Engineer: The target is a LysM domain protein from Enterococcus: MAKEKKASSKEENKKELSKTTQKTIHTVSEGETASEIATRYHMSLRKLLDLNELESSNQVTEGIRLLVE

The starting binder is a nanobody: QVQLVESGGGLVQAGGSLRLSCAASGSTVSDLPMGWYRQAPGKQRELVAAIIAYDIERYGDFVKGRFTISRGNAKNTVYLQMNSLSVEDTAVYYCAARPRDSPDYRYKYWGQGTQVTVSS

Backbone model:
């Protein structure tokens, strides 16, 4: 069992954990763009904006705290 | 299933204040991302304020510091303190919430709305 050598409960816990606990804070640095941040965290720009209740990337300015996956 | 009930709307003179409340109930309601939206006749619904994870607050640009969103101690209640109201704030105000881990991060649960009317 390459994949199944581990207990299946571990795999279900991992899925539940990533489902509920993966949001962290990224504080925007000088010169950083929303697109760069989205790429870094493997998110589309639209998803990053929607997660943060932002209407456009122009609202992503130095010093704000963004939720990221 | 999440149900949202708004309260606190009504008639107020320009320059006055109102405090809106929204209570969430249902199977998974603690500390959800929640917010307030408004819609005036003939206009599109627009974001007023939202409180998301870590109690980060977001506001629509028209708010200009006049409104404050906060979360109650029970975490399933949010408030909108509205100060310096003007006639342009007249609208139906809706409470909204979304699942913490929605794939599209769109608000799924909506209250029926509470009318705010600002008279000059």
């Amino acid at each position: 069992m390459a994949k199944e050598k581990k207990a299946s409960s571990k795999e279900e816990n991992k899925k539940e954990l990533s489902k509920t606990t993966q949001k962290t804070i990224h504080t925007v640095s000088e010169g950083e763009t929303a697109s760069e941040i989205a790429t870094r965290y493997h998110m589309s720009l639209r998803k990053l904006l929607d997660l943060n209740e932002l209407e456009s990337s122009n609202q992503v300015t130095e010093g704000i705290r963004l939720l990221v996956e | 299933q999440v149900q949202l009930v708004e309260s606190g709307g009504g008639l107020v003179q320009a320059g006055g204040s109102l405090r809106l409340s929204c209570a969430a109930s249902g199977s998974t309601v603690s500390d959800l991302p929640m917010g307030w939206y408004r819609q005036a006749p003939g206009k599109q619904r627009e974001l007023v304020a939202a409180i998301i994870a870590y109690d980060i607050e977001r506001y629509g640009d028209f708010v200009k510091g006049r409104f404050t969103i906060s979360r109650g101690n029970a975490k399933n209640t949010v408030y909108l303190q509205m100060n310096s109201l003007s006639v342009e704030d007249t609208a139906v105000y809706y409470c909204a919430a979304r699942p913490r881990d929605s794939p599209d991060y769109r608000y799924k649960y909506w209250g029926q709305g509470t009318q705010v009317t600002v008279s000059s």

Where do they meet?

Analyst: The structures here are modeled, so every effect on binding is a prediction rather than a measurement. Numbering runs sequentially along each chain, not by an antibody scheme.

The binder's CDR2 covers target I25 and L67 and reaches N52 and R65. Its CDR3 meets target K23, E69 and the helical residues K47, D50 and L51. Target E53 takes hydrogen bonds from binder Y37 and Y107 and forms a salt bridge with binder R98.

Engineer: Each trial changes the parent, the best binder so far. Binder R58 in CDR2 hydrogen-bonds to the backbone of target N52 and R65 and to the N52 side chain, and rests against N52 and E53. Does R58L push affinity up or down?

Analyst: Down, by a large predicted margin. No reliable pose emerges. Leucine's side chain cannot make hydrogen bonds, so losing the hold on the target backbone is a likely cause.

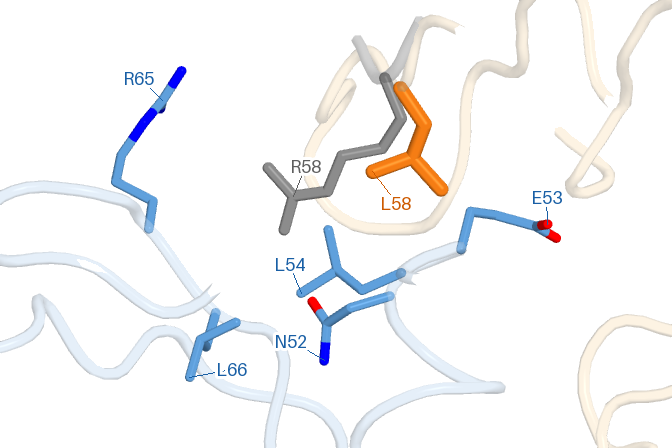
R58L laid onto the parent's pose near target N52, E53 and R65, with the old side chain gray, the new one orange and target residues blue. Here and below, any dashes link polar atoms that lie close in one sampled model; only those that persist from model to model count as bonds in the text.

Engineer: In CDR3, R100 grazes target K23, while Y105 lies against K23, K47, D50 and L51 and hydrogen-bonds to E69. True or false: R100W+Y105D binds less well than the parent.

Analyst: True, it is predicted to bind less well. W100 finds no lasting contact, and D105 keeps only target K47, now with a salt bridge. The pose shifts, giving CDR2 new contacts with target K23 and R65 but costing it some with L67 and N52. Losing the broad tyrosine ring may matter, though neither substitution is isolated.

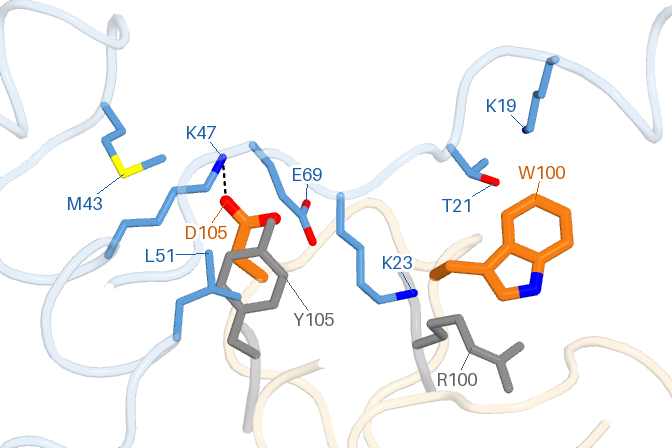
R100W+Y105D, with target K23, K47, L51 and E69.

Engineer: Binder Y54 in CDR2 hydrogen-bonds to the backbone of target K23 and touches I25 and L67. Explain what Y54H does to binding.

Analyst: It impairs predicted binding. H54 keeps the hydrogen bond and the I25 contact but loses L67. The smaller, more polar ring probably covers this hydrophobic patch less well.

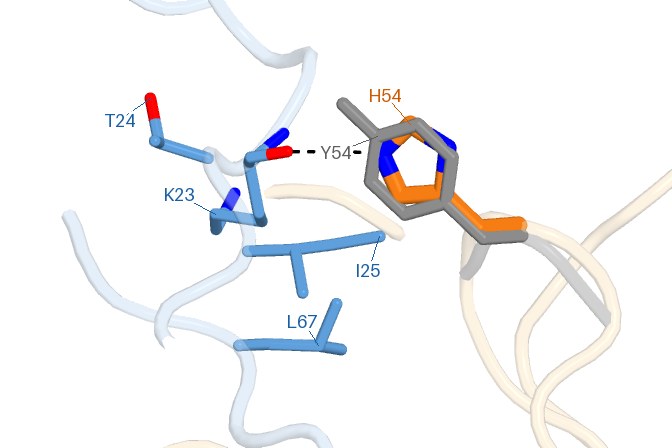
Y54H beside target K23, I25 and L67.

Engineer: Binder R58 holds the target backbone at N52 and R65, and Y105 spans the helix and E69. Does R58K+Y105W strengthen or weaken the complex?

Analyst: It weakens the modeled complex greatly, leaving no trustworthy pose. Lysine keeps the charge without arginine's spread of hydrogen-bond donors, and tryptophan is bulkier than tyrosine and lacks its hydroxyl. Either or both could be responsible.

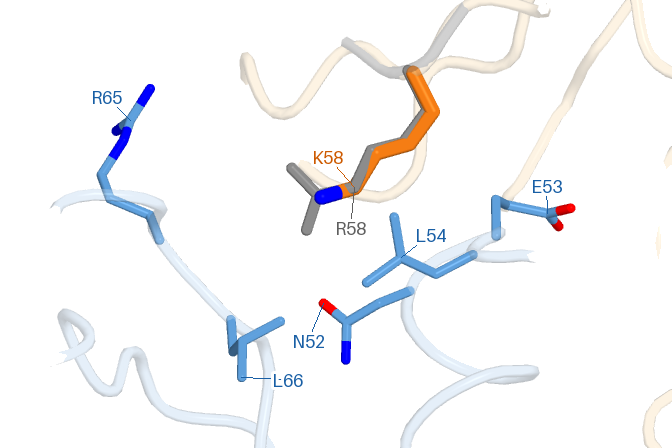
R58K laid onto the parent's pose, with target N52, E53 and R65.

Engineer: Binder Y54 sits on target I25 and L67, and D101 in CDR3 forms a salt bridge with target K23. What happens to binding with Y54F+D101N?

Analyst: It is predicted to fall sharply. F54 touches target K23, I25 and L67 but loses the hydrogen bond to the K23 backbone. N101 has no stable partner, and binder Y105 also leaves K23. Both substitutions remove a polar link to that lysine, so both may contribute.

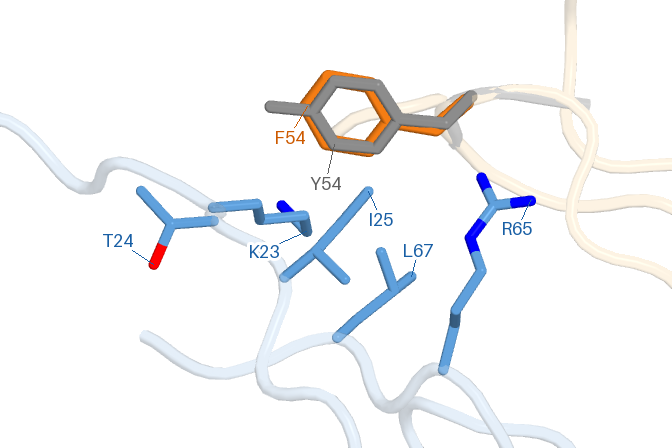
Y54F among target K23, I25 and L67.

Engineer: Binder Y105 leans on target K23 and the helix while bonding to E69. In your opinion, does Y105F move affinity up or down?

Analyst: Down, in the prediction. F105 stays against K47, D50 and L51 but loses E69 and K23, and binder Y37 loses its bond to target E53. Only the hydroxyl is removed, which suggests its bond to E69 is useful.

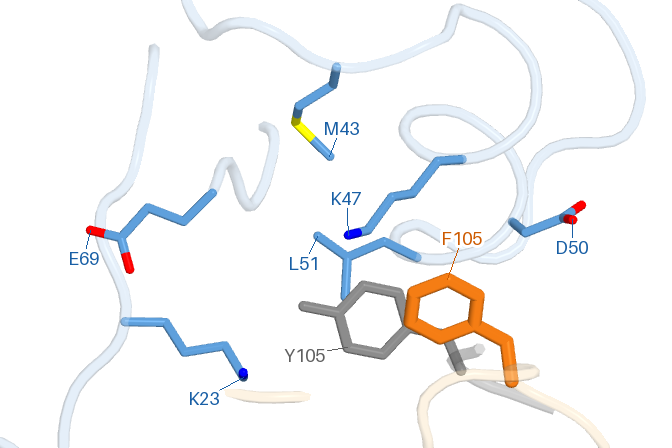
Y105F, with target K47, D50, L51 and E69.

Engineer: Binder D101 pairs with target K23. True or false: with D101Y, the binder no longer binds as well as the parent.

Analyst: True, and the computed loss is large. Y101 makes no consistent contact, and binder Y105 again slips off K23. With this position changed alone, the case for a short acidic side chain facing the lysine is stronger.

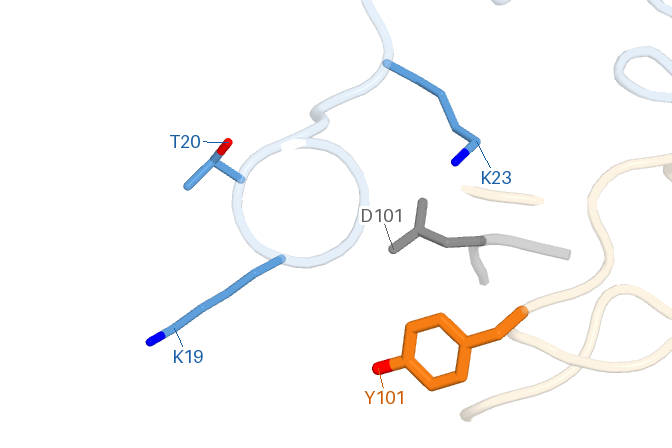
D101Y near target K19, T20 and K23.

Engineer: Binder A53 in CDR2 touches target L67. Explain the effect of A53G.

Analyst: It severely impairs predicted binding, and no dependable pose remains. Glycine removes the methyl group that meets L67 and may also loosen the loop carrying binder I52, Y54 and I56.

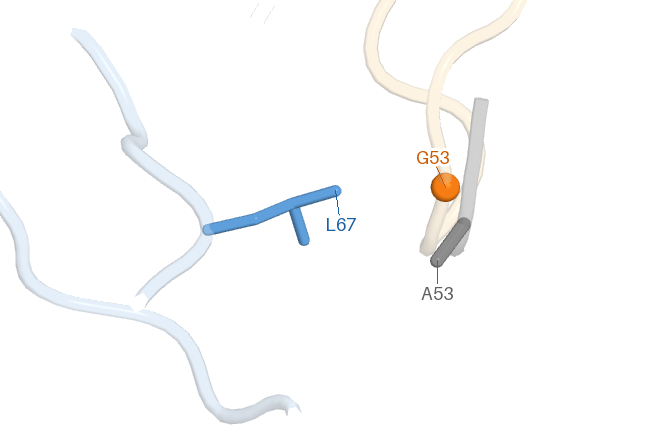
A53G laid onto the parent's pose beside target L67.

Engineer: Back to binder R58 and its bonds to target N52 and R65. Does R58Y strengthen or weaken the complex?

Analyst: It is expected to weaken it greatly. The pose is too uncertain to give contacts. Tyrosine can donate a hydrogen bond, but probably cannot place its hydroxyl to bridge the two backbone sites.

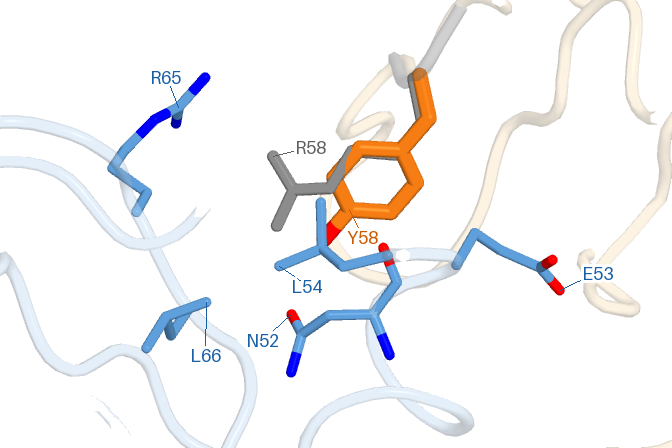
R58Y laid onto the parent's pose, with target N52, L54 and R65.

Engineer: Binder A53 has target L67 as its only partner. What happens to binding with A53Q?

Analyst: Predicted binding goes up, and this variant becomes the parent. Q53 keeps L67 and also reaches target K23. Binder L47 now meets target E53, and binder D101 meets T21. The longer side chain seems to extend the interface while preserving what alanine provides.

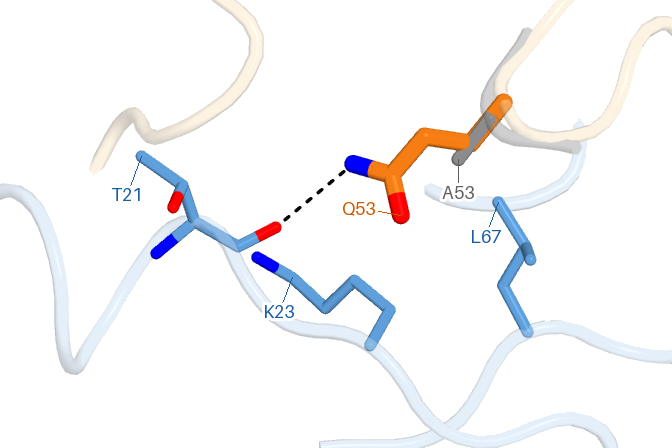
A53Q, with target T21, K23 and L67.

Engineer: Binder P33 in CDR1 has no regular contact, while R58 grips target N52 and R65 and touches E53. Would you say P33T+R58H pushes affinity up or down?

Analyst: Up, by the prediction, and both substitutions join A53Q in the parent. T33 rests on target E53. H58 keeps both backbone hydrogen bonds and lies against N52 and L54. Binder L47 moves from target E53 to E55, adding a bond through its own backbone, and Q53 now hydrogen-bonds to K23, although binder P103 loses a backbone bond to K47.

Histidine apparently offers bonding geometry that leucine, lysine and tyrosine may lack, but the gain cannot be assigned to either substitution alone.

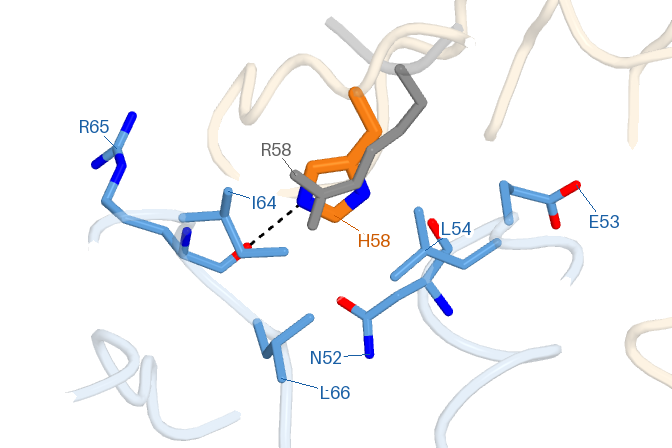
R58H among target N52, L54 and R65.

Engineer: In this parent, K108 in CDR3 forms a salt bridge with target E53. True or false: K108R binds less well.

Analyst: True, modeled binding is weaker. R108 keeps the bridge, but binder D101 comes away from target T21, and binder R106 from D50. The larger charged group may disturb the rest of CDR3.

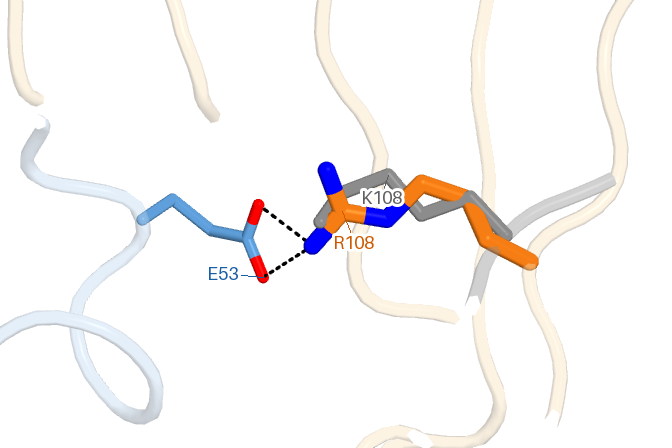
K108R beside target E53, with the parent laid onto the new pose.

Engineer: Binder I52 in CDR2 nestles against target N52, E53 and L67. Explain what I52M does.

Analyst: It impairs computed binding heavily. M52 touches the same residues, so its own contacts don't explain the drop. Binder Q53 loses its bonds to target T21 and K23, and binder L47 its packing against E55, although Y107 gains contact with E53. Branched isoleucine may brace the interface better than flexible methionine.

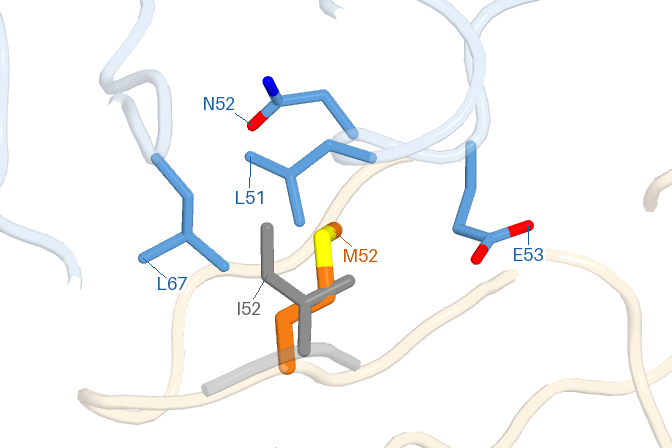
I52M, with target N52, E53 and L67.

Engineer: Binder Y105 now covers target K47, D50 and L51 and still bonds to E69. Does Y105F strengthen or weaken the complex in this parent?

Analyst: It weakens the predicted complex, this time greatly. The ring keeps its helix contacts, but the E69 bond goes. So do the bonds from binder Y37 to target E53 and from binder R98 to the L51 backbone, while Y107 gains E53. Losses in two different parents point to the hydroxyl as an anchor.

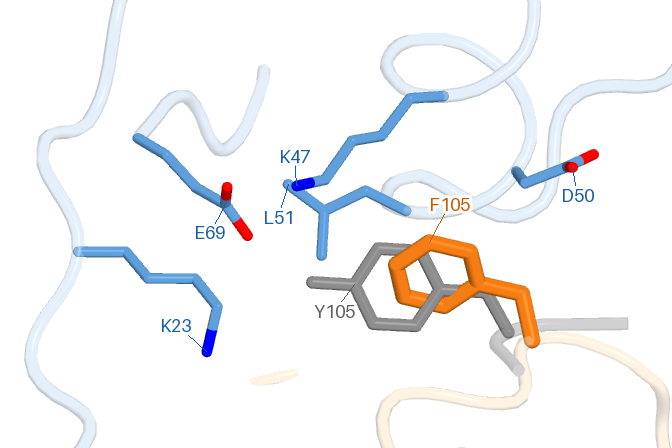
Y105F against target K47, D50, L51 and E69.

Engineer: Binder R100 only brushes target K23. What happens to binding with R100F?

Analyst: It is predicted to rise, and R100F is carried forward. F100 merely skims target T20 and K23, but neighboring D101 gains hydrogen bonds to the backbone and side chain of target T21. Binder Q53 leaves L67, and R106 leaves D50. The benefit may be indirect, from settling the loop or removing a positive charge near K23.

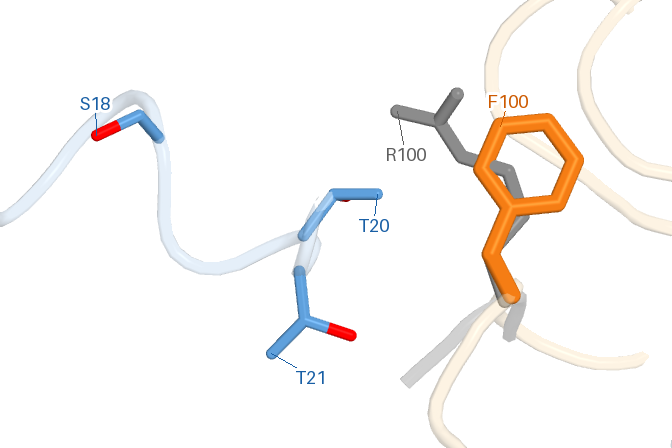
R100F near target S18, T20 and T21.

Engineer: Binder Q53 now hydrogen-bonds to target K23 and the backbone of T21. Does Q53H send affinity up or down?

Analyst: Down, as modeled. H53 regains target L67 but makes neither bond. Binder Y54 also loses packing against K23, and D101 its bond to the T21 side chain. Glutamine's flexible amide probably suits this target loop better than a rigid ring.

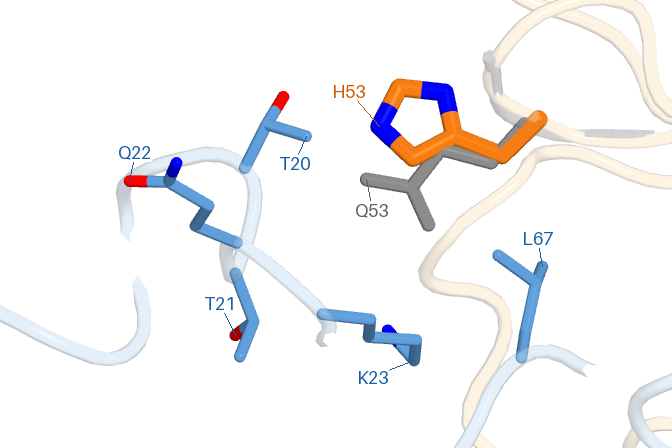
Q53H, with target T21, K23 and L67.

Engineer: Binder Y59 in CDR2 has only glancing contact with target Q59. True or false: Y59S binds less well than the parent.

Analyst: False; it is expected to bind about as well, and the parent stays. S59 is just as marginal a contact, so the ring seems to add little to the interface.

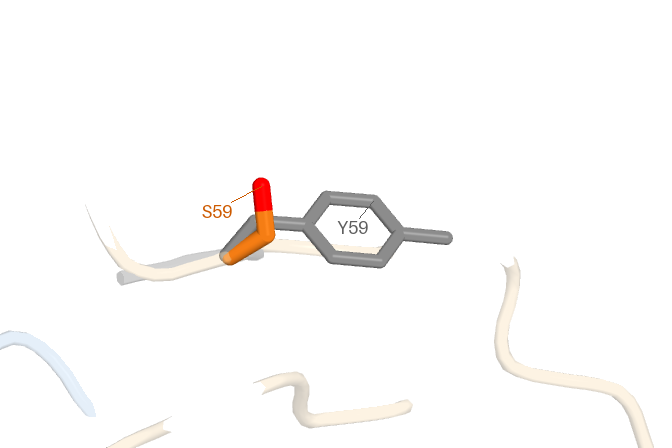
Y59S, with no target residue close enough to be drawn.

Engineer: Binder D104 in CDR3 hardly reaches target D50. Explain what D104Y does to binding.

Analyst: It leaves predicted binding essentially unchanged and is not kept. Y104 has no persistent contact, probably because this position lies at the fringe of the interface.

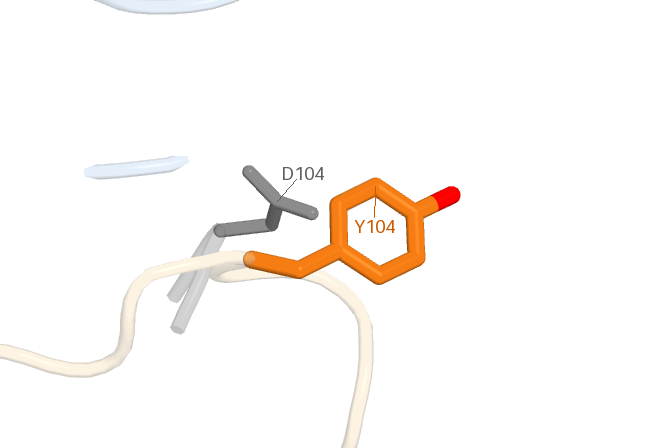
D104Y, with no target residue near enough to be shown.

Engineer: Which design comes out best overall?

Analyst: The one carrying P33T+A53Q+R58H+R100F, which has a confidently modeled interface and is predicted to bind far better than the start: QVQLVESGGGLVQAGGSLRLSCAASGSTVSDLTMGWYRQAPGKQRELVAAIIQYDIEHYGDFVKGRFTISRGNAKNTVYLQMNSLSVEDTAVYYCAARPFDSPDYRYKYWGQGTQVTVSS

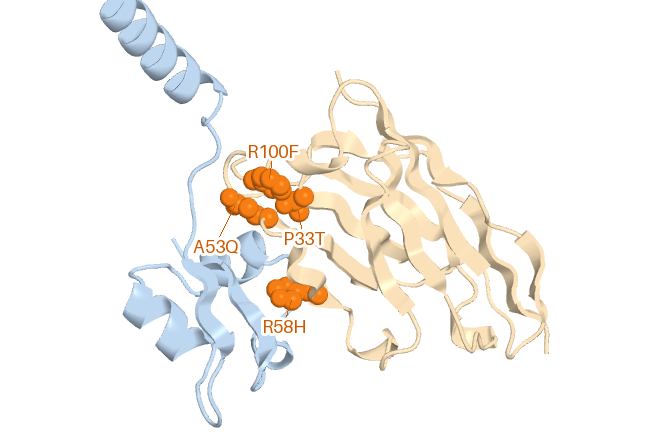
The whole final complex, with the target pale blue, the binder pale orange and the side chains that differ from the start as orange spheres.

Engineer: What does this target want from a binder?

Analyst: The predictions favor hydrophobic cover for target I25 and L67, surrounded by well-placed hydrogen bonds. Binder I52, Y54 and I56 supply the cover. Position 58 needs a side chain that bonds to the backbone of target N52 and R65, as arginine does, or histidine in the design with T33.

At target T21 and K23, they favor a flexible amide at binder 53 and an acid at 101, with phenylalanine preferred to arginine at 100. Binder 105 calls for tyrosine, its ring on the helix and its hydroxyl on target E69. Binder Y37 and R98 give target E53 polar partners, though no trial changes them, while positions 59 and 104 tolerate the substitutions tried.

The predictions argue against glycine at 53, leucine or tyrosine at 58, histidine in place of Q53 or Y54, and removing the charge at 101 or the hydroxyl at 105. Even mild-looking substitutions such as I52M and K108R are best avoided, since they keep their own contacts while others are lost across the interface.